# A minibinder for a VbhA antitoxin domain

The binder covers a largely helical surface of the antitoxin VbhA domain-containing protein from Mycobacteriales. Nonpolar side chains make up much of this surface, with charged ones along its edges.

Target sequence: MTDLRSEDQKVAAVNASMVMAGQPLSAEDEALLRRQFRSEVSADEAVLLVLEREGLGDSPRAHELRRRIAGVA

Starting binder, 88 residues: SEEERELRRAAATIFAARFAALLIEGRRRGRPYSEEEIRRALSRARPIFEDYLDEIIDELEDGIDAAAVDAPYRDRLRRLIREELRRQ

Structure prediction before any mutation:
Amino acid sequence: MTDLRSEDQKVAAVNASMVMAGQPLSAEDEALLRRQFRSEVSADEAVLLVLEREGLGDSPRAHELRRRIAGVA
Amino acid sequence: SEEERELRRAAATIFAARFAALLIEGRRRGRPYSEEEIRRALSRARPIFEDYLDEIIDELEDGIDAAAVDAPYRDRLRRLIREELRRQ
């Protein structure tokens, strides 16, 4: 069980990795991660939201993510 | 640990998506990042996301291939990404 880490600790660990990569998280990125940890969004939804924020919401990648998120069987 | 792996996967996902978007936006605005800047960012990311490098490469290339930028620029980005992340 990994319940011992708070959501804040998880976000800080991810941000530490991003800072080392030269891309510290914005407040919007942190909010998105918190939603992901709370299972309010999937990883695919999180990527789509980043792409839309960066002006790439009409890219083929964004369209593919929308198809996966829709879960059309 | 599984939690640590999940946290690194989340970071890798955000890094790949955001970096691809930044590279494309810079080219579209006429202010592309230099090759040195791109290599440096990838080199910093490599040891952090060591177990997820193939996933990062796939996400970066997918984003770049999807972008409305010129083919020579896409080809250059592919080479830089593969050179720095795979180091073959």

The binder's first helix lies across target V14, M18, L33, F37, V47 and V50. Its second meets target S17, M20 and A21, and its third reaches target S59, P60 and R61. All structures and binding outcomes here are computer predictions, not measurements.

Each trial edits the current lead, initially the starting binder. Residues belong to the binder unless marked as the target's.

## The margins near target A21 and K10

Trial 1 makes A41->V in helix 2, and its predicted binding is judged equivalent to the current lead's. Alanine only grazes target A21, and the valine variant cannot be placed reliably, so any benefit from a larger side chain is unclear. The edit is dropped.

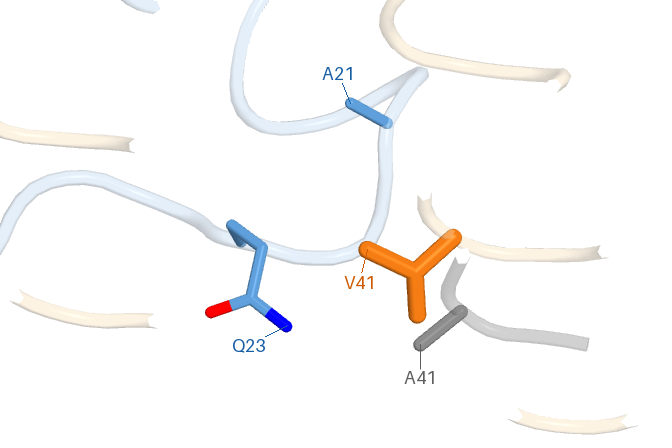
A41->V near target A21 and Q23, with the old side chain gray, the new one orange and target residues blue. In every panel, a dashed line is a polar contact in that particular model; the text goes by what most predictions agree on, which may be fewer bonds.

Upon E3->D in the N-terminal loop, trial 2, the complex is predicted to form about as readily. Glutamate brushes target K10, while the shorter aspartate has no lasting partner. The binder shifts, trading some contacts for others, and E3 stays.

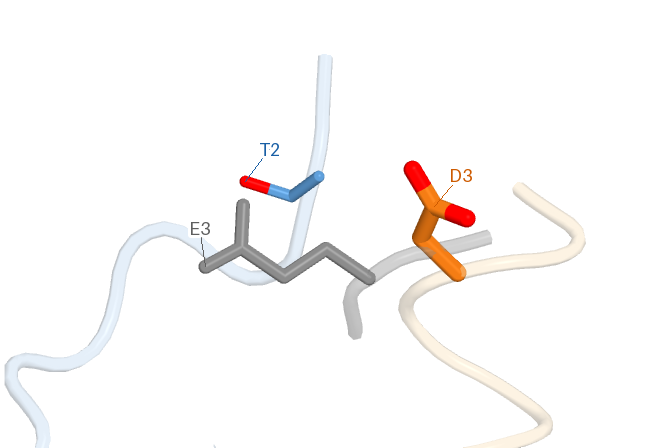
E3->D near target T2, with the old binder laid onto the new pose.

## Helix 1 and its flanking contacts

With A17->V in helix 1, trial 3, the binder's modelled hold tightens. Alanine rests on target V50, and valine reaches target L51 as well. A little more hydrocarbon probably suits this nonpolar patch, although contacts also change elsewhere. This becomes the current lead.

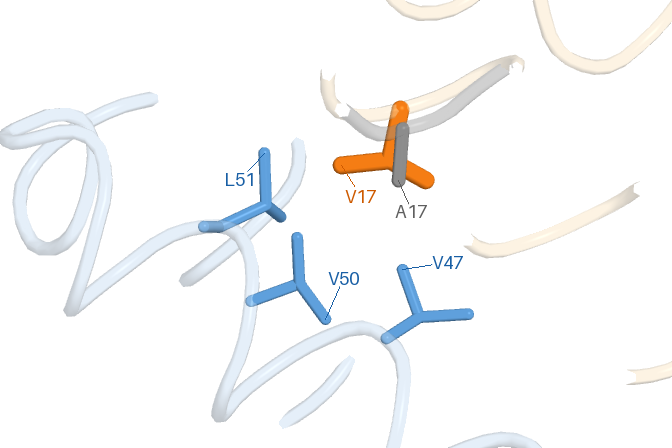
A17->V beside target V47, V50 and L51.

In trial 4, V17->M with R44->M is predicted to weaken binding greatly. The edits replace the compact valine against target V50 and L51, and a helix 2 arginine that hydrogen-bonds to the target M20 backbone. No reliable pose emerges, either change could be responsible, and both are discarded.

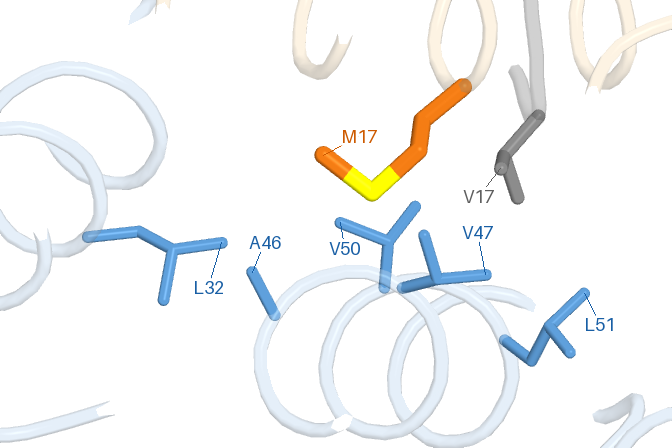
V17->M among target L32, A46, V47, V50 and L51.

Owing to E4->R and R18->E, trial 5, the predicted complex weakens sharply. In the current lead, loop residue E4 forms a salt bridge with target R5, and helix 1 residue R18 with target D29, though each also lies near a like charge. Reversing the charges could make both pairs repulsive, but the variant's pose is too uncertain to tell. Neither is kept.

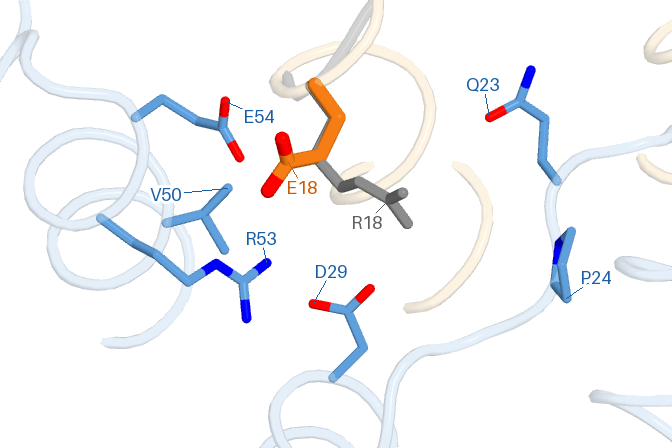
R18->E near target D29, R53 and E54, with the variant laid onto the earlier design's pose.

Introducing E3->L and R18->M in trial 6 greatly decreases predicted affinity. Neutral side chains cannot maintain the salt bridges from E3 to target K10 or from R18 to target D29. Again there is no dependable pose, and the pair is rejected. Both losses involving R18 suggest that its charge matters, though neither isolates it.

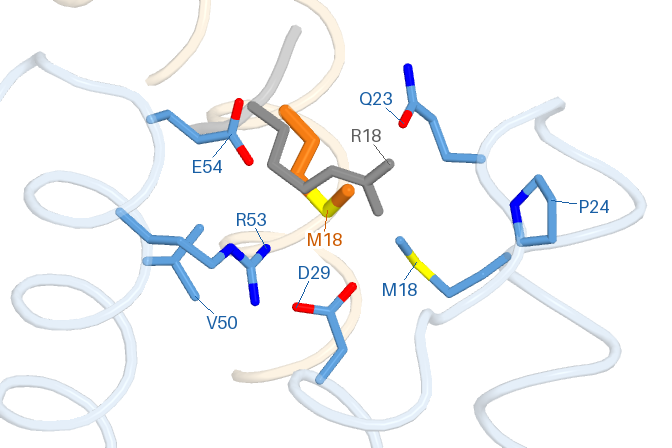
R18->M near target Q23, D29, R53 and E54.

Trial 7 combines E3->H and F15->L, and its predicted binding is judged worse. Histidine gives up the negative charge facing target K10, while leucine removes the helix 1 ring lying against target Q23. Without a trustworthy pose, the cause remains open. Both are dropped.

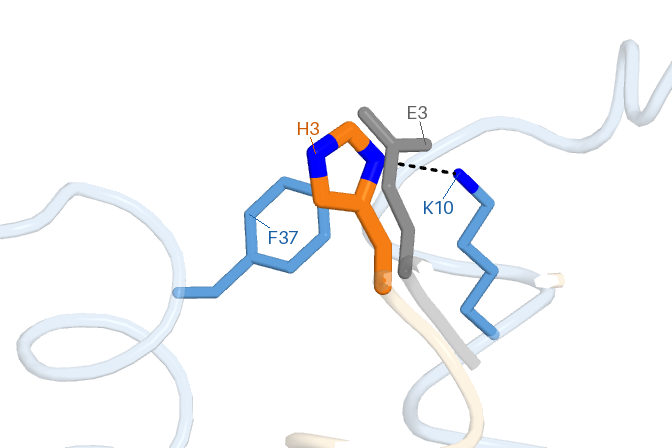
E3->H near target K10 and F37.

## Around target Q23, F37 and R61

Upon L22->Q and G63->A, trial 8, the complex is predicted to form more readily. Neither original residue has a steady target contact. The glutamine in helix 1 now hydrogen-bonds to target Q23, and the alanine in helix 3 touches target L56. Alanine also generally favors a helix more than glycine does. Either edit may help, and both enter the current lead.

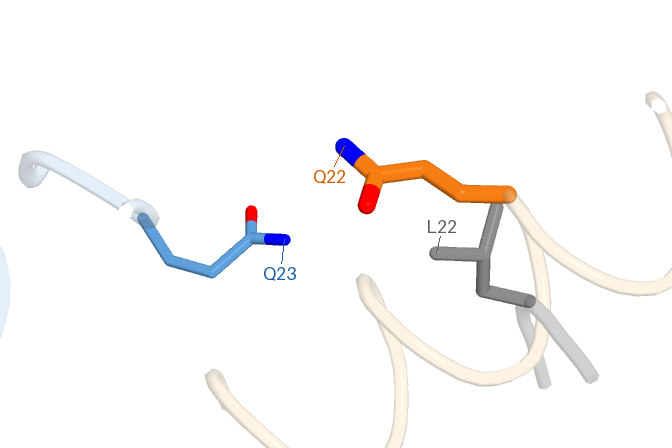
L22->Q beside target Q23.

With L7->F in helix 1, trial 9, the modelled hold loosens. Leucine sits against target K10, L33 and F37, and phenylalanine adds target V11 and V14. However, E3 loses target F37, A11 loses target M18 and I14 loses target D29. The ring may displace its neighbors, and L7 stays.

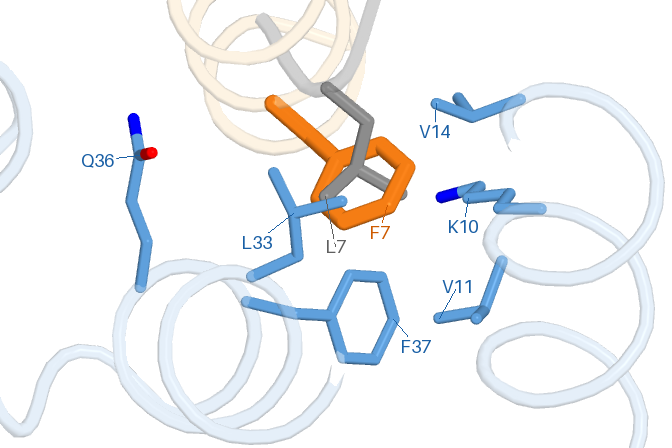
L7->F among target K10, V11, V14, L33, Q36 and F37.

In trial 10, E4->Q with E59->N is predicted to weaken binding. Position 4 loses its contact with target K10. In helix 3, asparagine still hydrogen-bonds to target R61 but cannot form glutamate's salt bridge. Lost charge attraction is a plausible cause, shared in unknown proportion, and neither edit is retained.

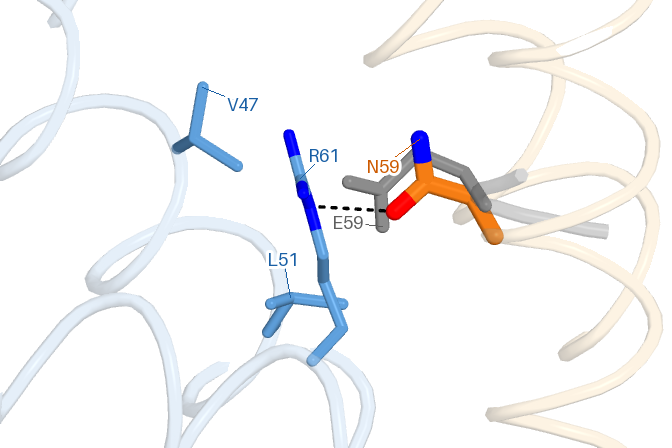
E59->N near target V47, L51 and R61.

Owing to E3->Y, trial 11, the predicted complex weakens. Tyrosine lies against target F37 just as glutamate does, so the contacts do not explain the decline. E3 remains.

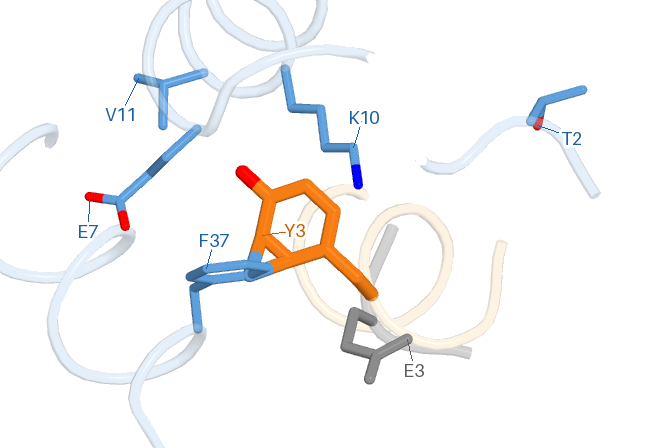
E3->Y near target E7, K10, V11 and F37.

Introducing R8->M into helix 1 in trial 12 increases predicted affinity. Arginine hydrogen-bonds to target S17, whereas methionine nestles against both target V14 and S17. Meanwhile, R44 gains hydrogen bonds to the backbone of target V19 and M20. A flexible, uncharged side chain seems to suit this partly nonpolar spot, and M8 joins the current lead.

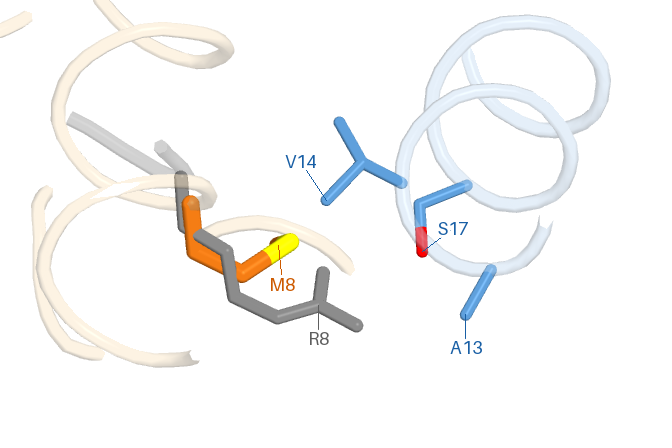
R8->M beside target A13, V14 and S17.

## Helix 3 and the N-terminal loop

Trial 13 makes E59->D, and its predicted binding is judged better. Aspartate keeps the salt bridge to target R61 and also packs against that residue. Elsewhere, E6 and L7 engage target Q36 and T13 reaches target V50, while V17 leaves target V50 and L51. The shorter acid may seat the whole binder differently. It is carried forward.

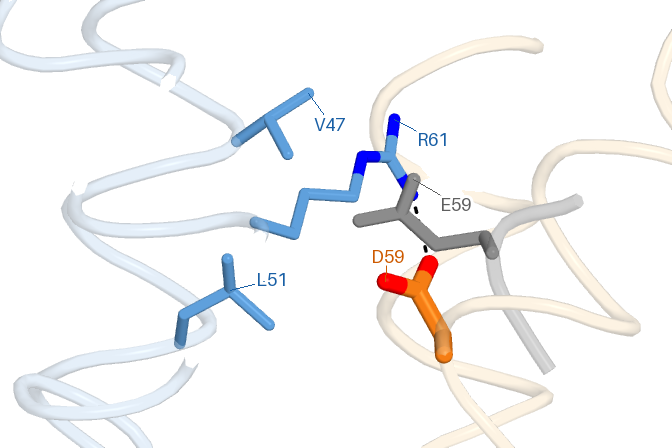
E59->D near target V47, L51 and R61.

Upon E4->K and D59->E, trial 14, the complex is predicted to form far less readily. Position 4 only skims target K10 and A13 with either residue, and the salt bridge to target R61 survives. Yet the newly gained contacts of E6, L7 and T13 disappear. Undoing the previous edit probably contributes, and lysine near target K10 may add repulsion. Both are rejected.

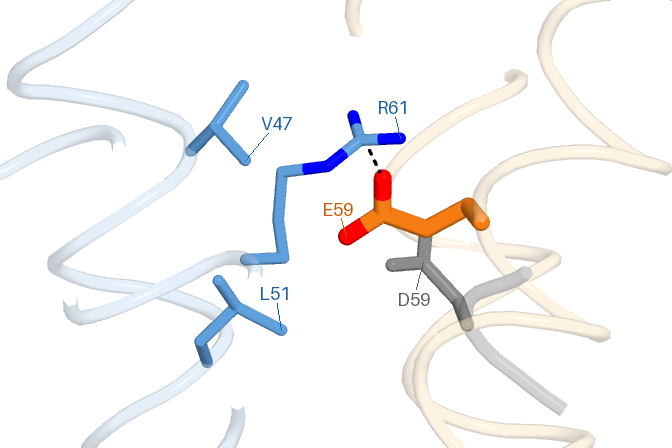
D59->E near target V47, L51 and R61.

With D62->E in helix 3, trial 15, the modelled hold is essentially unchanged. Aspartate touches target S59, while the longer glutamate reaches target P60 and hydrogen-bonds to the target R61 backbone. This edge appears to accept either acid, and D62 stays.

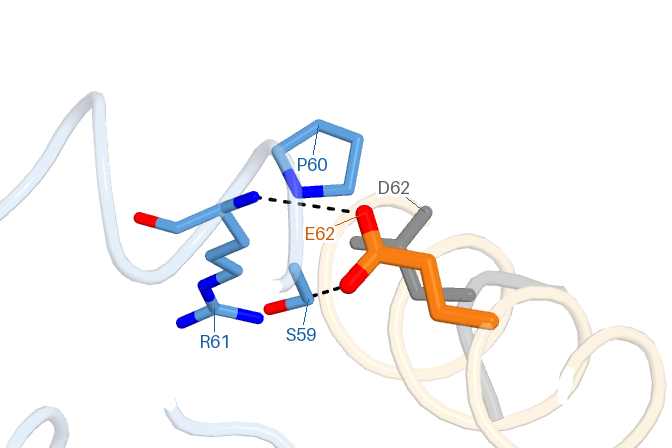
D62->E beside target S59, P60 and R61.

In trial 16, E6->K in the N-terminal loop is predicted to leave binding about the same. Both residues hydrogen-bond to target Q36 through their own backbone, which may explain why reversing the side-chain charge matters so little. The current lead stands.

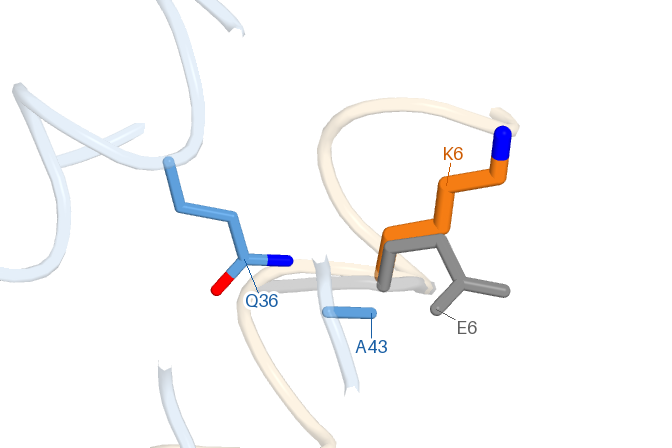
E6->K near target Q36 and A43.

## The nonpolar face and target Q36

Owing to I14->W in helix 1, trial 17, the predicted complex weakens greatly. Isoleucine fits against target M18, D29 and V50, and tryptophan extends to target L25, L32 and L33 too. But E6 loses target Q36, L7 loses target L33 and T13 loses target V50. As at position 7, a bulky ring seems to gain local contact at its neighbors' expense. I14 stays.

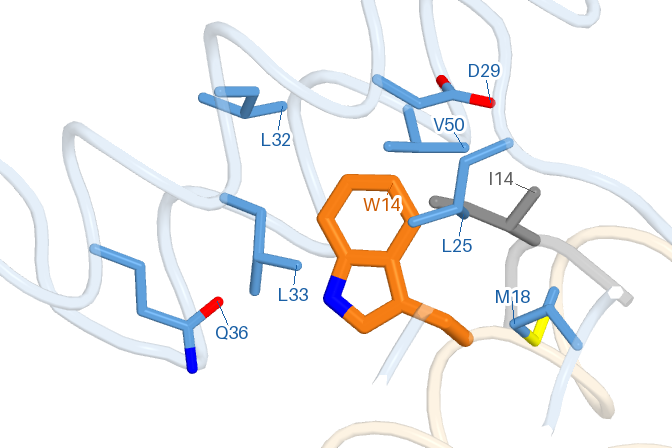
I14->W among target M18, L25, D29, L32, L33, Q36 and V50.

Introducing M8->L and D62->E in trial 18 decreases predicted affinity. Glutamate again reaches target P60 and R61, while leucine makes only marginal contact with target V14 and S17. Since D62->E alone makes little difference to this same lead, leucine is the likelier cause, perhaps because it lacks methionine's reach. Both are dropped.

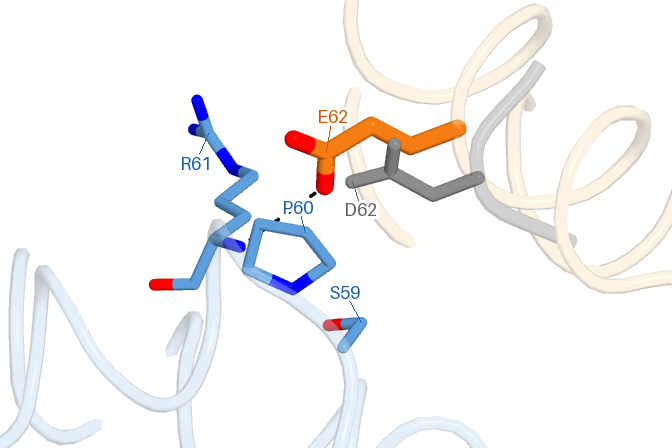
D62->E beside target S59, P60 and R61.

Trial 19 pairs E3->R and E6->D, and its predicted binding is judged better. Position 3 leaves target F37 and now just brushes target A43, while position 6 keeps its backbone hydrogen bond to target Q36. These contacts offer no clear reason for the gain, and neither edit is tested alone. Both are kept.

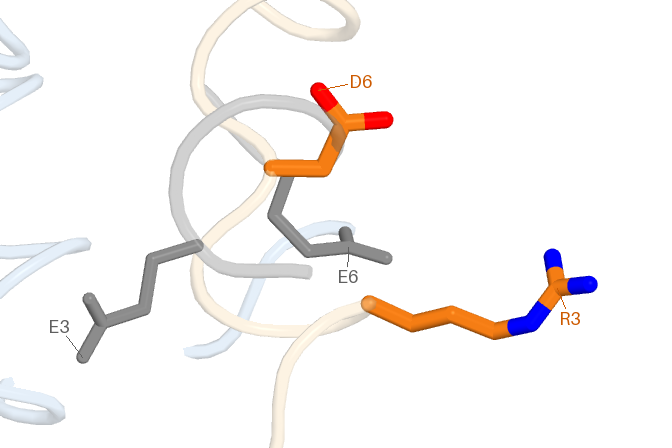
E3->R and E6->D, with the old binder laid onto the new pose and no target residue close enough to be drawn.

## What this target wants

The trial 19 design is the overall best, with a confidently modelled interface and far better predicted binding than the start. It carries E3->R, E6->D, R8->M, A17->V, L22->Q, E59->D and G63->A.

Final binder: SERERDLMRAAATIFAVRFAAQLIEGRRRGRPYSEEEIRRALSRARPIFEDYLDEIIDDLEDAIDAAAVDAPYRDRLRRLIREELRRQ

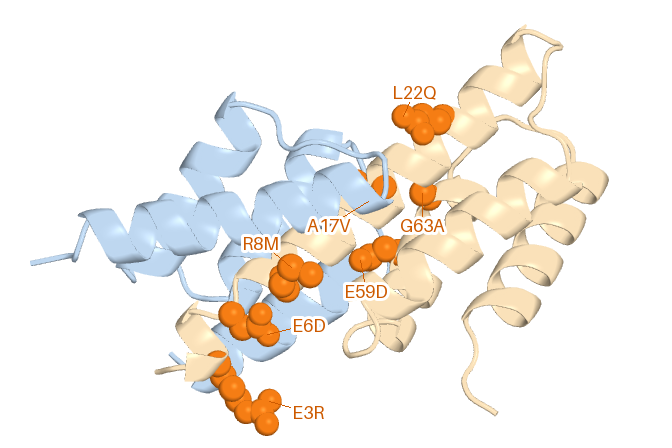
The final complex, with the target pale blue, the binder pale orange and side chains that differ from the start as orange spheres.

The predictions favor moderately sized nonpolar side chains along helix 1: L7 against target V14, L33 and F37, M8 against target V14 and S17, and I14 against target M18 and V50. Valine is preferred to alanine at position 17, which ends up beside target E54 and L56. T13 covers target V47, V50 and L51, while F15, I48 and F49 gather around target A21. None of these four is varied alone.

Around that core, the models favor a short acid at position 59 for target R61. They also support, through paired edits only, keeping R18, which finally bridges target D29 and E54, and using Q22 for target Q23 with A63 for target L56. Position 62 accepts either acid, and position 6 tolerates either charge while its backbone bonds to target Q36.

The predictions argue against phenylalanine at 7, tryptophan at 14, tyrosine at 3 and probably leucine at 8. Removing the charge at 18 or 59 also looks risky. On this surface, a larger side chain can touch more of the target and still lower predicted binding, so its effect on neighboring contacts deserves as much attention as its own fit.